Researcher: The target is a GFA family protein from Parvularcula: MSDHHVTGRCLCGAVTYEATSEHDAIGICHCTDCLRWMGGPFHGVDCKTLKTDGPVLWYRSSDHAERGSCSKCGTALFWKMIDGSHPTVTAGSLDAPEAMNGIKSHIFIDQKPGYYDFKGDAPRLTGEEVIALFMEQMKAEDA

The starting minibinder is: DNAIVFDVMEKLMLKYLKKNGGLSAKDLEDIMKEAQKELPNLSPKQEKLMKKMHKKMHAFFKV

Computed backbone of the complex, before any changes:
């Protein structure tokens, strides 16, 4: 898979970014933390690299992860691990949203409220199914 | 030997998921604390695995 170079910005333009991604499709997280932070499900573009410019407010949401927003306008822009791994940008902040060709997966579909839905046949994983995949991966890496 | 770390961590993730309807950042902290109480005498190898799992949960669950 070739890498995709993408750029984006917050609503007011004070924060800009550039990133590379191995994906041309987005992941959707329906968990309650994402719903509370964004006012809707998290539309994430998983990236390999991320370079930001401008006034990002980084909220340390856990021991290992942080969520970034514009400190001037509040636009939700980023999720990443503190160590810099797994940077993720919001699909709605892309300068060219057409660079993404649909949804690759939904996680925590069992936490999705009933007032919205998505079209398409992308896999829809419950929290239990996400845990099962995590355990399978960790056991395989330990083998 | 590592099986007990896997078993305890999976049990706790499922417990918190059922209790709270999701896995929040707070839940991951509480899971780690509870796991340490259930497994007070881990070997260095087991401790390293538990810390690795805890960190990777954040990436995997986007928390």
């Amino acid at each position: 898979m070739s890498d995709h170079h993408v750029t984006g910005r917050c609503l007011c333009g004070a924060v800009t970014y550039e990133a590379t991604s191995e994906h041309d499709a987005i992941g959707i997280c329906h968990c309650t933390d994402c719903l509370r932070w964004m006012g809707g499900p998290f539309h994430g573009v998983d990236c390999k690299t991320l370079k930001t410019d401008g006034p990002v407010l980084w909220y340390r949401s856990s021991d290992h992860a942080e969520r970034g927003s514009c400190s001037k306008c509040g636009t939700a822009l980023f999720w990443k691990m503190i160590d810099g791994s797994h940077p993720t940008v919001t699909a709605g902040s892309l300068d060219a949203p057409e660079a993404m060709n649909g949804i690759k997966s939904h996680i925590f579909i069992d936490q999705k409220p009933g007032y919205y839905d998505f079209k398409g046949d992308a896999p829809r994983l419950t929290g239990e199914e996400v845990i099962a995949l995590f355990m399978e991966q960790m056991k395989a890496e330990d083998a | 030997d590592n099986a007990i770390v896997f078993d305890v961590m999976e049990k706790l993730m499922l417990k918190y998921l059922k209790k709270n309807g999701g896995l929040s950042a707070k839940d991951l902290e509480d899971i780690m604390k509870e796991a340490q109480k259930e497994l007070p005498n881990l070997s260095p190898k087991q401790e390293k695995l538990m810390k690795k799992m805890h960190k990777k949960m954040h990436a995997f669950f986007k928390v």

Modeller: All structures and binding outcomes here are computed, and none has been measured.

Researcher: Suppose someone swaps in F6Y, A25P and M53L. Is that a predicted upgrade?

Modeller: No, a downgrade, so the start remains the incumbent. Tyr6 in helix 1 gains hydrogen bonds to the target's Met138 and Asp142. But Pro25 in helix 2, lacking an amide hydrogen, loses a backbone bond to target Asp33, and Leu53 in helix 3 no longer reaches Met135. The losses may outweigh the gains.

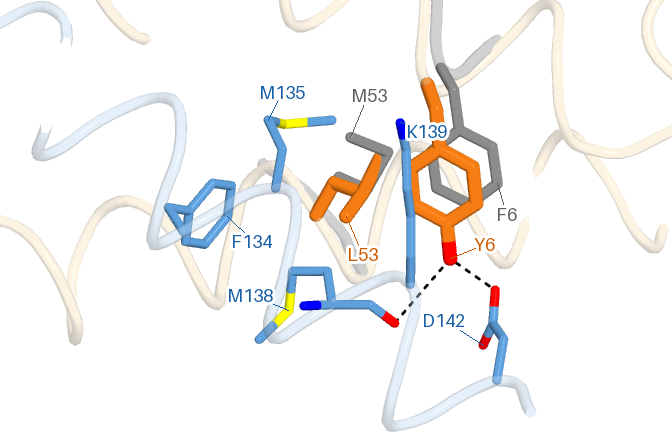
F6Y and M53L near Phe134, Met135, Met138 and Asp142, with old side chains gray, new ones orange and target residues blue. In every panel, a dashed line is a polar contact in that particular model; the description keeps to bonds found in a majority of the models.

Researcher: With S24Y, M57I and F60Y, is the modelled complex more or less stable?

Modeller: Much less stable. Loop residue Tyr24 gains a hydrogen bond to the target's Thr32, while neighboring Ala25 loses its bond to Asp33. In helix 3, Ile57 still meets target Phe134, and Tyr60 adds a bond to Gln137. These contacts don't explain so large a drop.

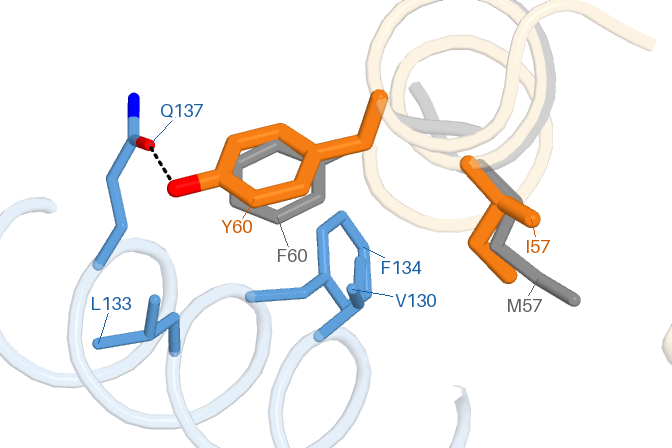
F60Y and M57I beside the target's Val130, Leu133, Phe134 and Gln137.

Researcher: Predict the consequence of K52R, F60N and F61Y, all in helix 3, for target engagement.

Modeller: Probably far weaker engagement. Arg52 keeps the salt bridge to the target's Glu141. Asn60 bonds to Gln137 but abandons Val130, Leu133 and Phe134, while Tyr61 loses Ile131 and Phe134. Uncovering this hydrophobic patch is the likely cost.

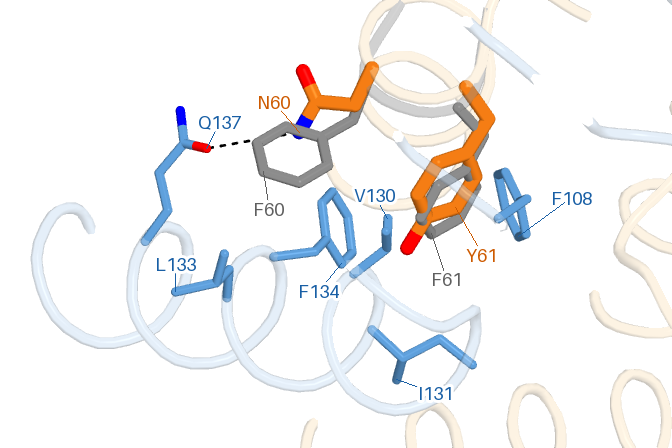
F61Y and F60N near the target's Phe108, Val130, Ile131 and Phe134.

Researcher: Is the target predicted to be bound less tightly after F6V, L17A and S24E?

Modeller: Yes, far less tightly. Val6 and Ala17 are too short to retain most of helix 1's packing at those positions, including against the target's Met138 and Glu128. Glu24 bonds to Thr32 but brings negative charge near target Asp33. Any of these could hurt.

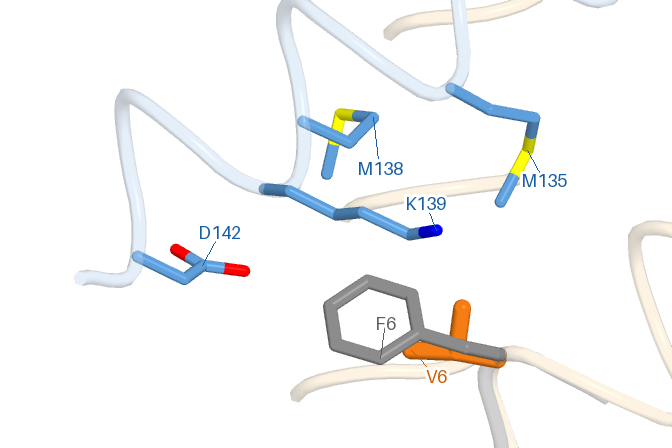
F6V facing the target's Met135, Met138, Lys139 and Asp142.

Researcher: What is the expected binding outcome of E29R, K45R and K56M?

Modeller: Probably improved binding, and this design becomes the incumbent. In helix 2, Glu29 sits near the target's like-charged Asp63, whereas Arg29 forms a salt bridge with it. In helix 3, Arg45 only grazes Asp142, and Met56 keeps contact with Phe134 and Met138 while giving up the Glu141 bridge. Relieved repulsion is a plausible cause, though no mutation is isolated.

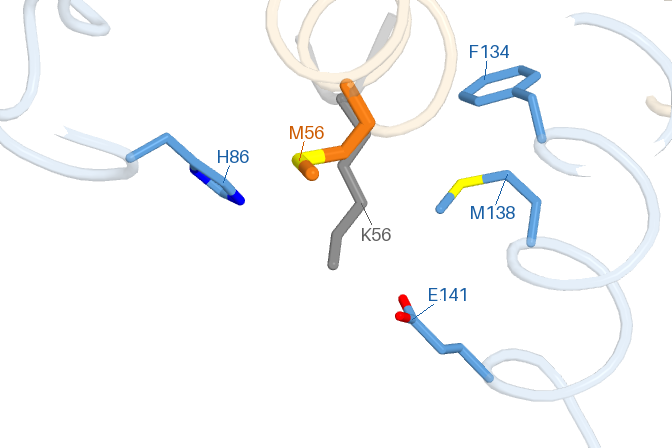
K56M near the target's Phe134, Met138 and Glu141.

Researcher: Would adding M13L, H54Y and K62G be a predicted upgrade?

Modeller: No, more of a wash, and the incumbent stays. Leu13 in helix 1 loses the target's Met135. Tyr54 in helix 3 turns a glancing contact into packing against Asp63 and His64, with a hydrogen bond to Asp63, while Arg29's bridge disappears. Gly62, in the tail, gives up lysine's links to target Asp46 and Thr88. Gains and losses may cancel.

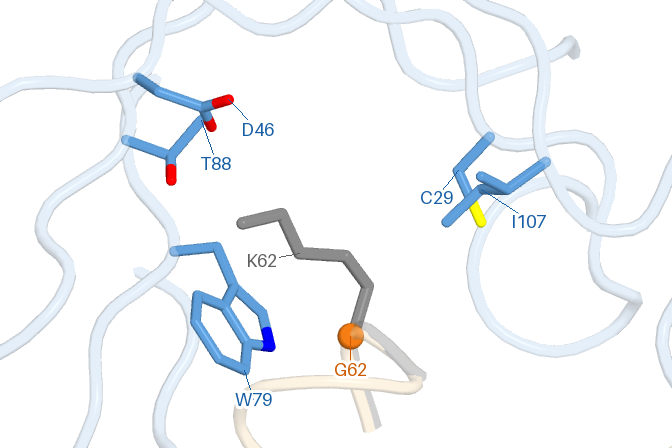
K62G near the target's Asp46, Trp79 and Thr88.

Researcher: If E10F, K55M and V63W go in, how does predicted stability change?

Modeller: The complex is much less stable. Phe10 in helix 1 adds the target's Ile131, and terminal Trp63 adds a backbone bond to Ser61. Met55 in helix 3 loses the Asp83 salt bridge and most contact with His64 and Met81, which may contribute.

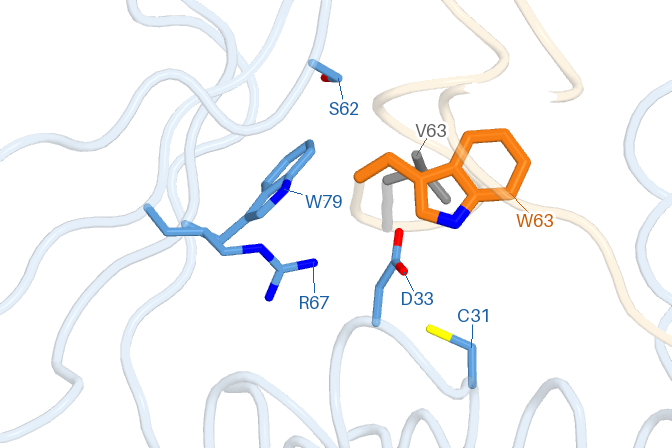
V63W near the target's Cys31, Asp33, Ser62 and Trp79.

Researcher: Predict what M13I, K55R and K62Y do to engagement.

Modeller: Probably no change. Ile13 loses the target's Met135, and Arg55 keeps the Asp83 bridge but leaves Met81. Tyr62 replaces the Asp46 salt bridge with a hydrogen bond and nestles among target Cys29, Phe42, Trp79 and Ile107. There seems to be room for a ring, without a net gain in this design.

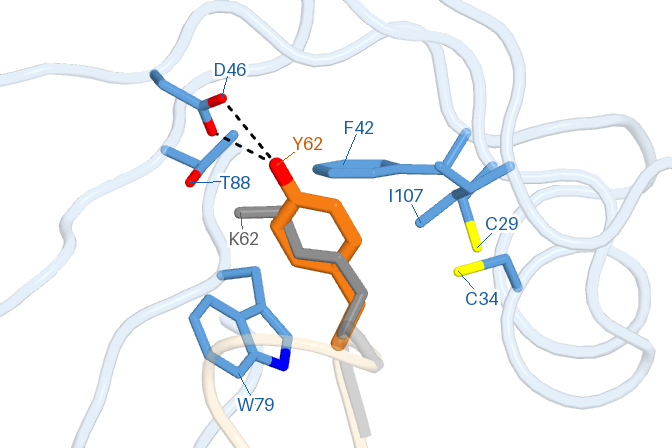
K62Y among the target's Cys29, Phe42, Asp46, Trp79 and Ile107.

Researcher: Do E10M, H58F and V63F loosen predicted binding?

Modeller: Yes, greatly. Met10 meets the target's Met135 just as glutamate does. Phe58 in helix 3 extends histidine's contacts to target Ser62 and Asp63, and Phe63 reaches Cys31 and Phe108. Contacts increase, so they don't explain the decline, but both designs with a bulky final residue fare badly.

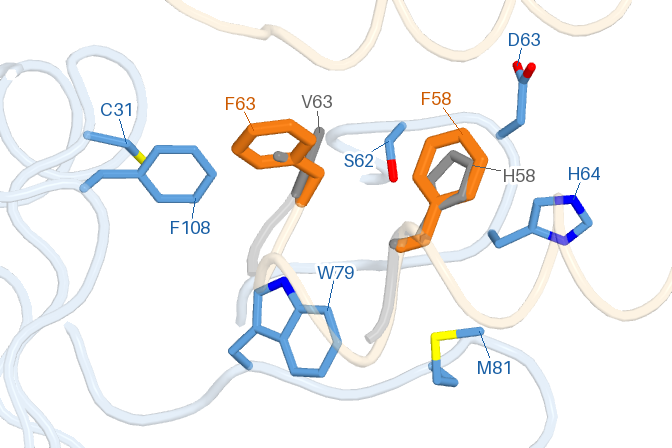
V63F and H58F near the target's Cys31, Ser62, His64, Met81 and Phe108.

Researcher: What is the expected outcome of S24T, K55R and F60L?

Modeller: Probably greatly diminished binding. Thr24, like serine, only brushes the target's Asp33, and Arg55 forms no Asp83 bridge this time. Leu60 trades Leu133 and Gln137 for Val130, while the binder's Leu23 and Phe61 lose Ile131 and Phe134, respectively. The hydrophobic patch may be less well covered.

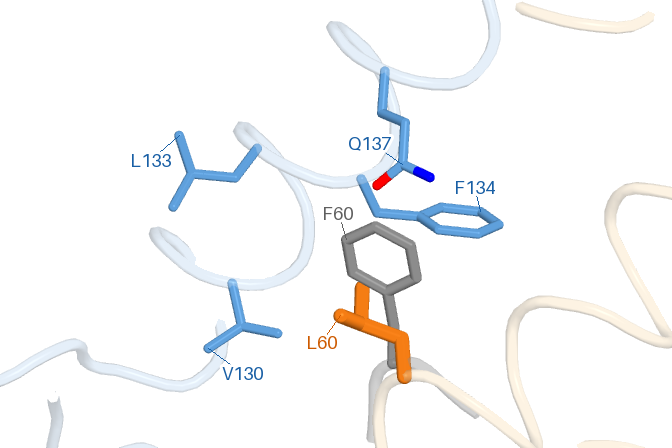
F60L beside the target's Val130, Leu133, Phe134 and Gln137.

Researcher: Suppose F60L comes with L17N and K52M instead. Is that a predicted upgrade?

Modeller: No, a wash. Asn17 retains the target's Gly127 and Ile131 but loses Glu128, and Met52 forfeits the Glu141 bridge. Leu60 makes the same trade as before, so it seems tolerable and is unlikely to explain the previous drop alone.

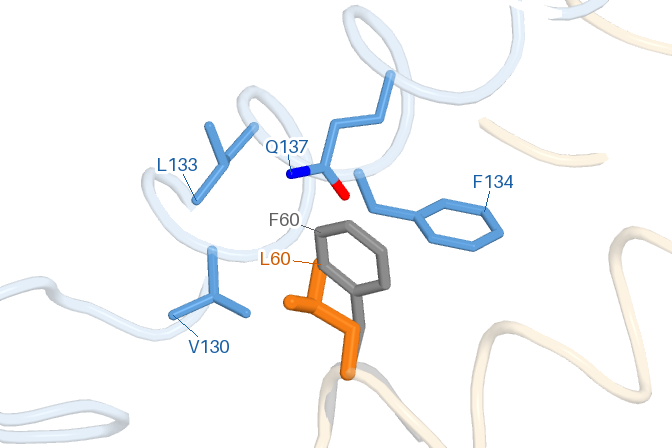
F60L in this design, with the target's Val130, Leu133, Phe134 and Gln137.

Researcher: With E10L, R29K and A59L, is the modelled complex more or less stable?

Modeller: About equally stable, so the incumbent holds. Leu10 still meets the target's Met135, and Lys29 preserves the Asp63 bridge, suggesting that either positive side chain serves. Leu59 in helix 3 exchanges target Met81 for Trp79 while keeping His86.

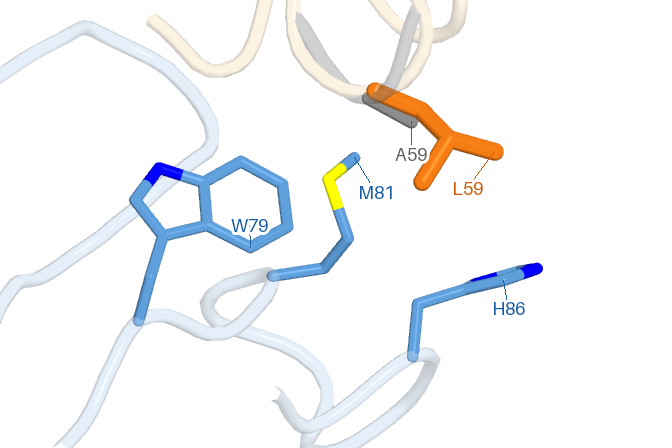
A59L near the target's Trp79, Met81 and His86.

Researcher: Predict the consequence of E10P, R45Q and M57K.

Modeller: Probably far weaker engagement. The binder cannot be placed reliably, so its new contacts are unknown. Proline may disrupt helix 1, and Lys57 puts a charge where methionine rests against the target's Phe134. Gln45 replaces a residue that hardly meets the target.

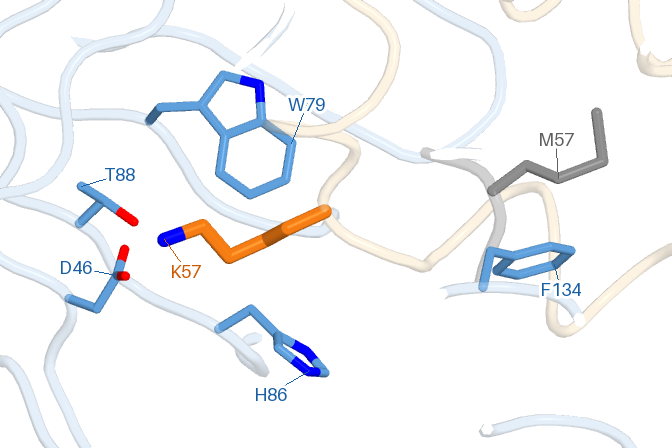
M57K laid onto the incumbent's pose, near the target's Trp79, His86 and Phe134.

Researcher: Is predicted binding less tight after R29L, L49I and K55S?

Modeller: Yes, far less tight. Leu29 loses the bridge to the target's Asp63, and Ile49 in helix 3 stays marginal to Asp142. Short Ser55 keeps His64 but loses Met81 and Asp83, and the binder's Ala59 also leaves Met81. Losing salt bridges and packing together may be too costly.

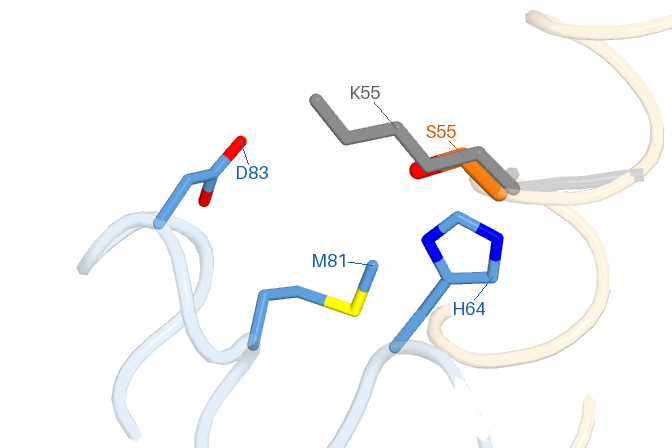
K55S facing the target's His64, Met81 and Asp83.

Researcher: What do you expect from L17H, L49R and K55L?

Modeller: Probably unchanged binding, so the incumbent stands. His17 trades contact with the target's Glu128 for a hydrogen bond to Asp110. Arg49 gains a bridge to Asp142 as Lys52 loses its own to Glu141. Leu55 drops Asp83 but keeps His64 and Met81, so that bridge may be dispensable when other contacts compensate.

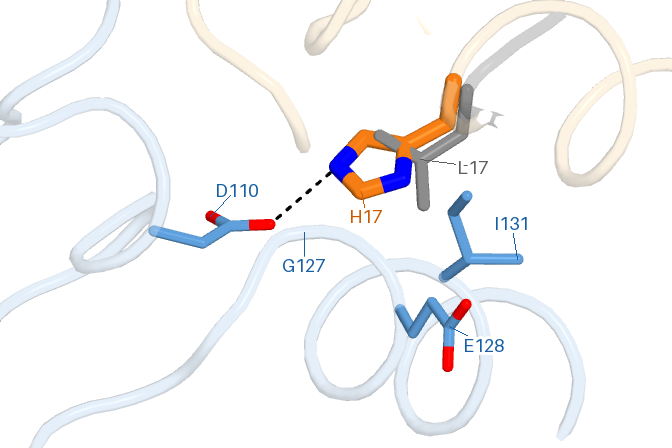
L17H near the target's Asp110, Gly127, Glu128 and Ile131.

Researcher: Suppose someone swaps in L17Y, H54Y and K62R. Is that a predicted upgrade?

Modeller: Yes, an upgrade, and the new incumbent. Tyr17 keeps the target's Gly127 and Ile131, reaches Phe108, and hydrogen-bonds to Asp110 and Gln111, so ring and hydroxyl both find partners. Tyr54 again bonds to Asp63 as Arg29's bridge goes. Arg62 loses Asp46 but adds packing against target Cys29, Cys34 and Phe42. Tyr54 also appears in an unchanged design, so the credit cannot be assigned to it alone.

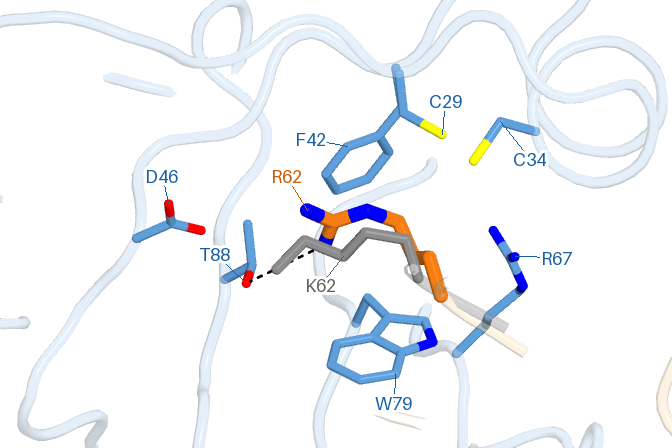
K62R among the target's Cys29, Cys34, Phe42, Trp79 and Thr88.

Researcher: Which design is best overall, and what does this target want?

Modeller: That last design, predicted to bind far better than the start, with a confidently modelled interface. It carries L17Y, E29R, K45R, H54Y, K56M and K62R: DNAIVFDVMEKLMLKYYKKNGGLSAKDLRDIMKEAQKELPNLSPRQEKLMKKMYKMMHAFFRV

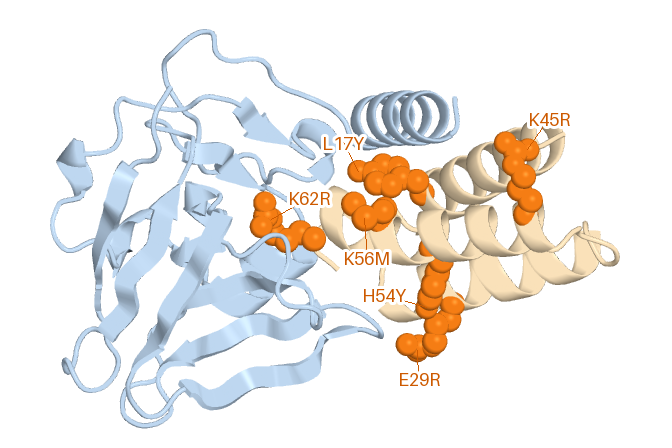
The final complex, with the target pale blue, the binder pale orange and side chains that differ from the start as orange spheres.

Modeller: The predictions favor hydrophobic coverage of the target's helix from Val130 to Met138, supplied by the binder's Phe6, Met13, Leu14, Met53, Met56, Met57, Phe60 and Phe61. Around it, they favor tyrosines at binder positions 17 and 54 to hydrogen-bond with target Asp110 and Asp63, a positive residue at 29, lysine at 55 across His64, Met81 and Asp83, and arginine at 62 beside Phe42 and Trp79.

They disfavor acids next to the target's Asp33 or Asp63, very short side chains at binder positions 6, 17 and 55, polar replacements at 57, 60 and 61, proline within helix 1, and bulky rings at 63. Every design replacing Ser24 also fares badly. Because mutations always come in groups, each of these preferences is an inference.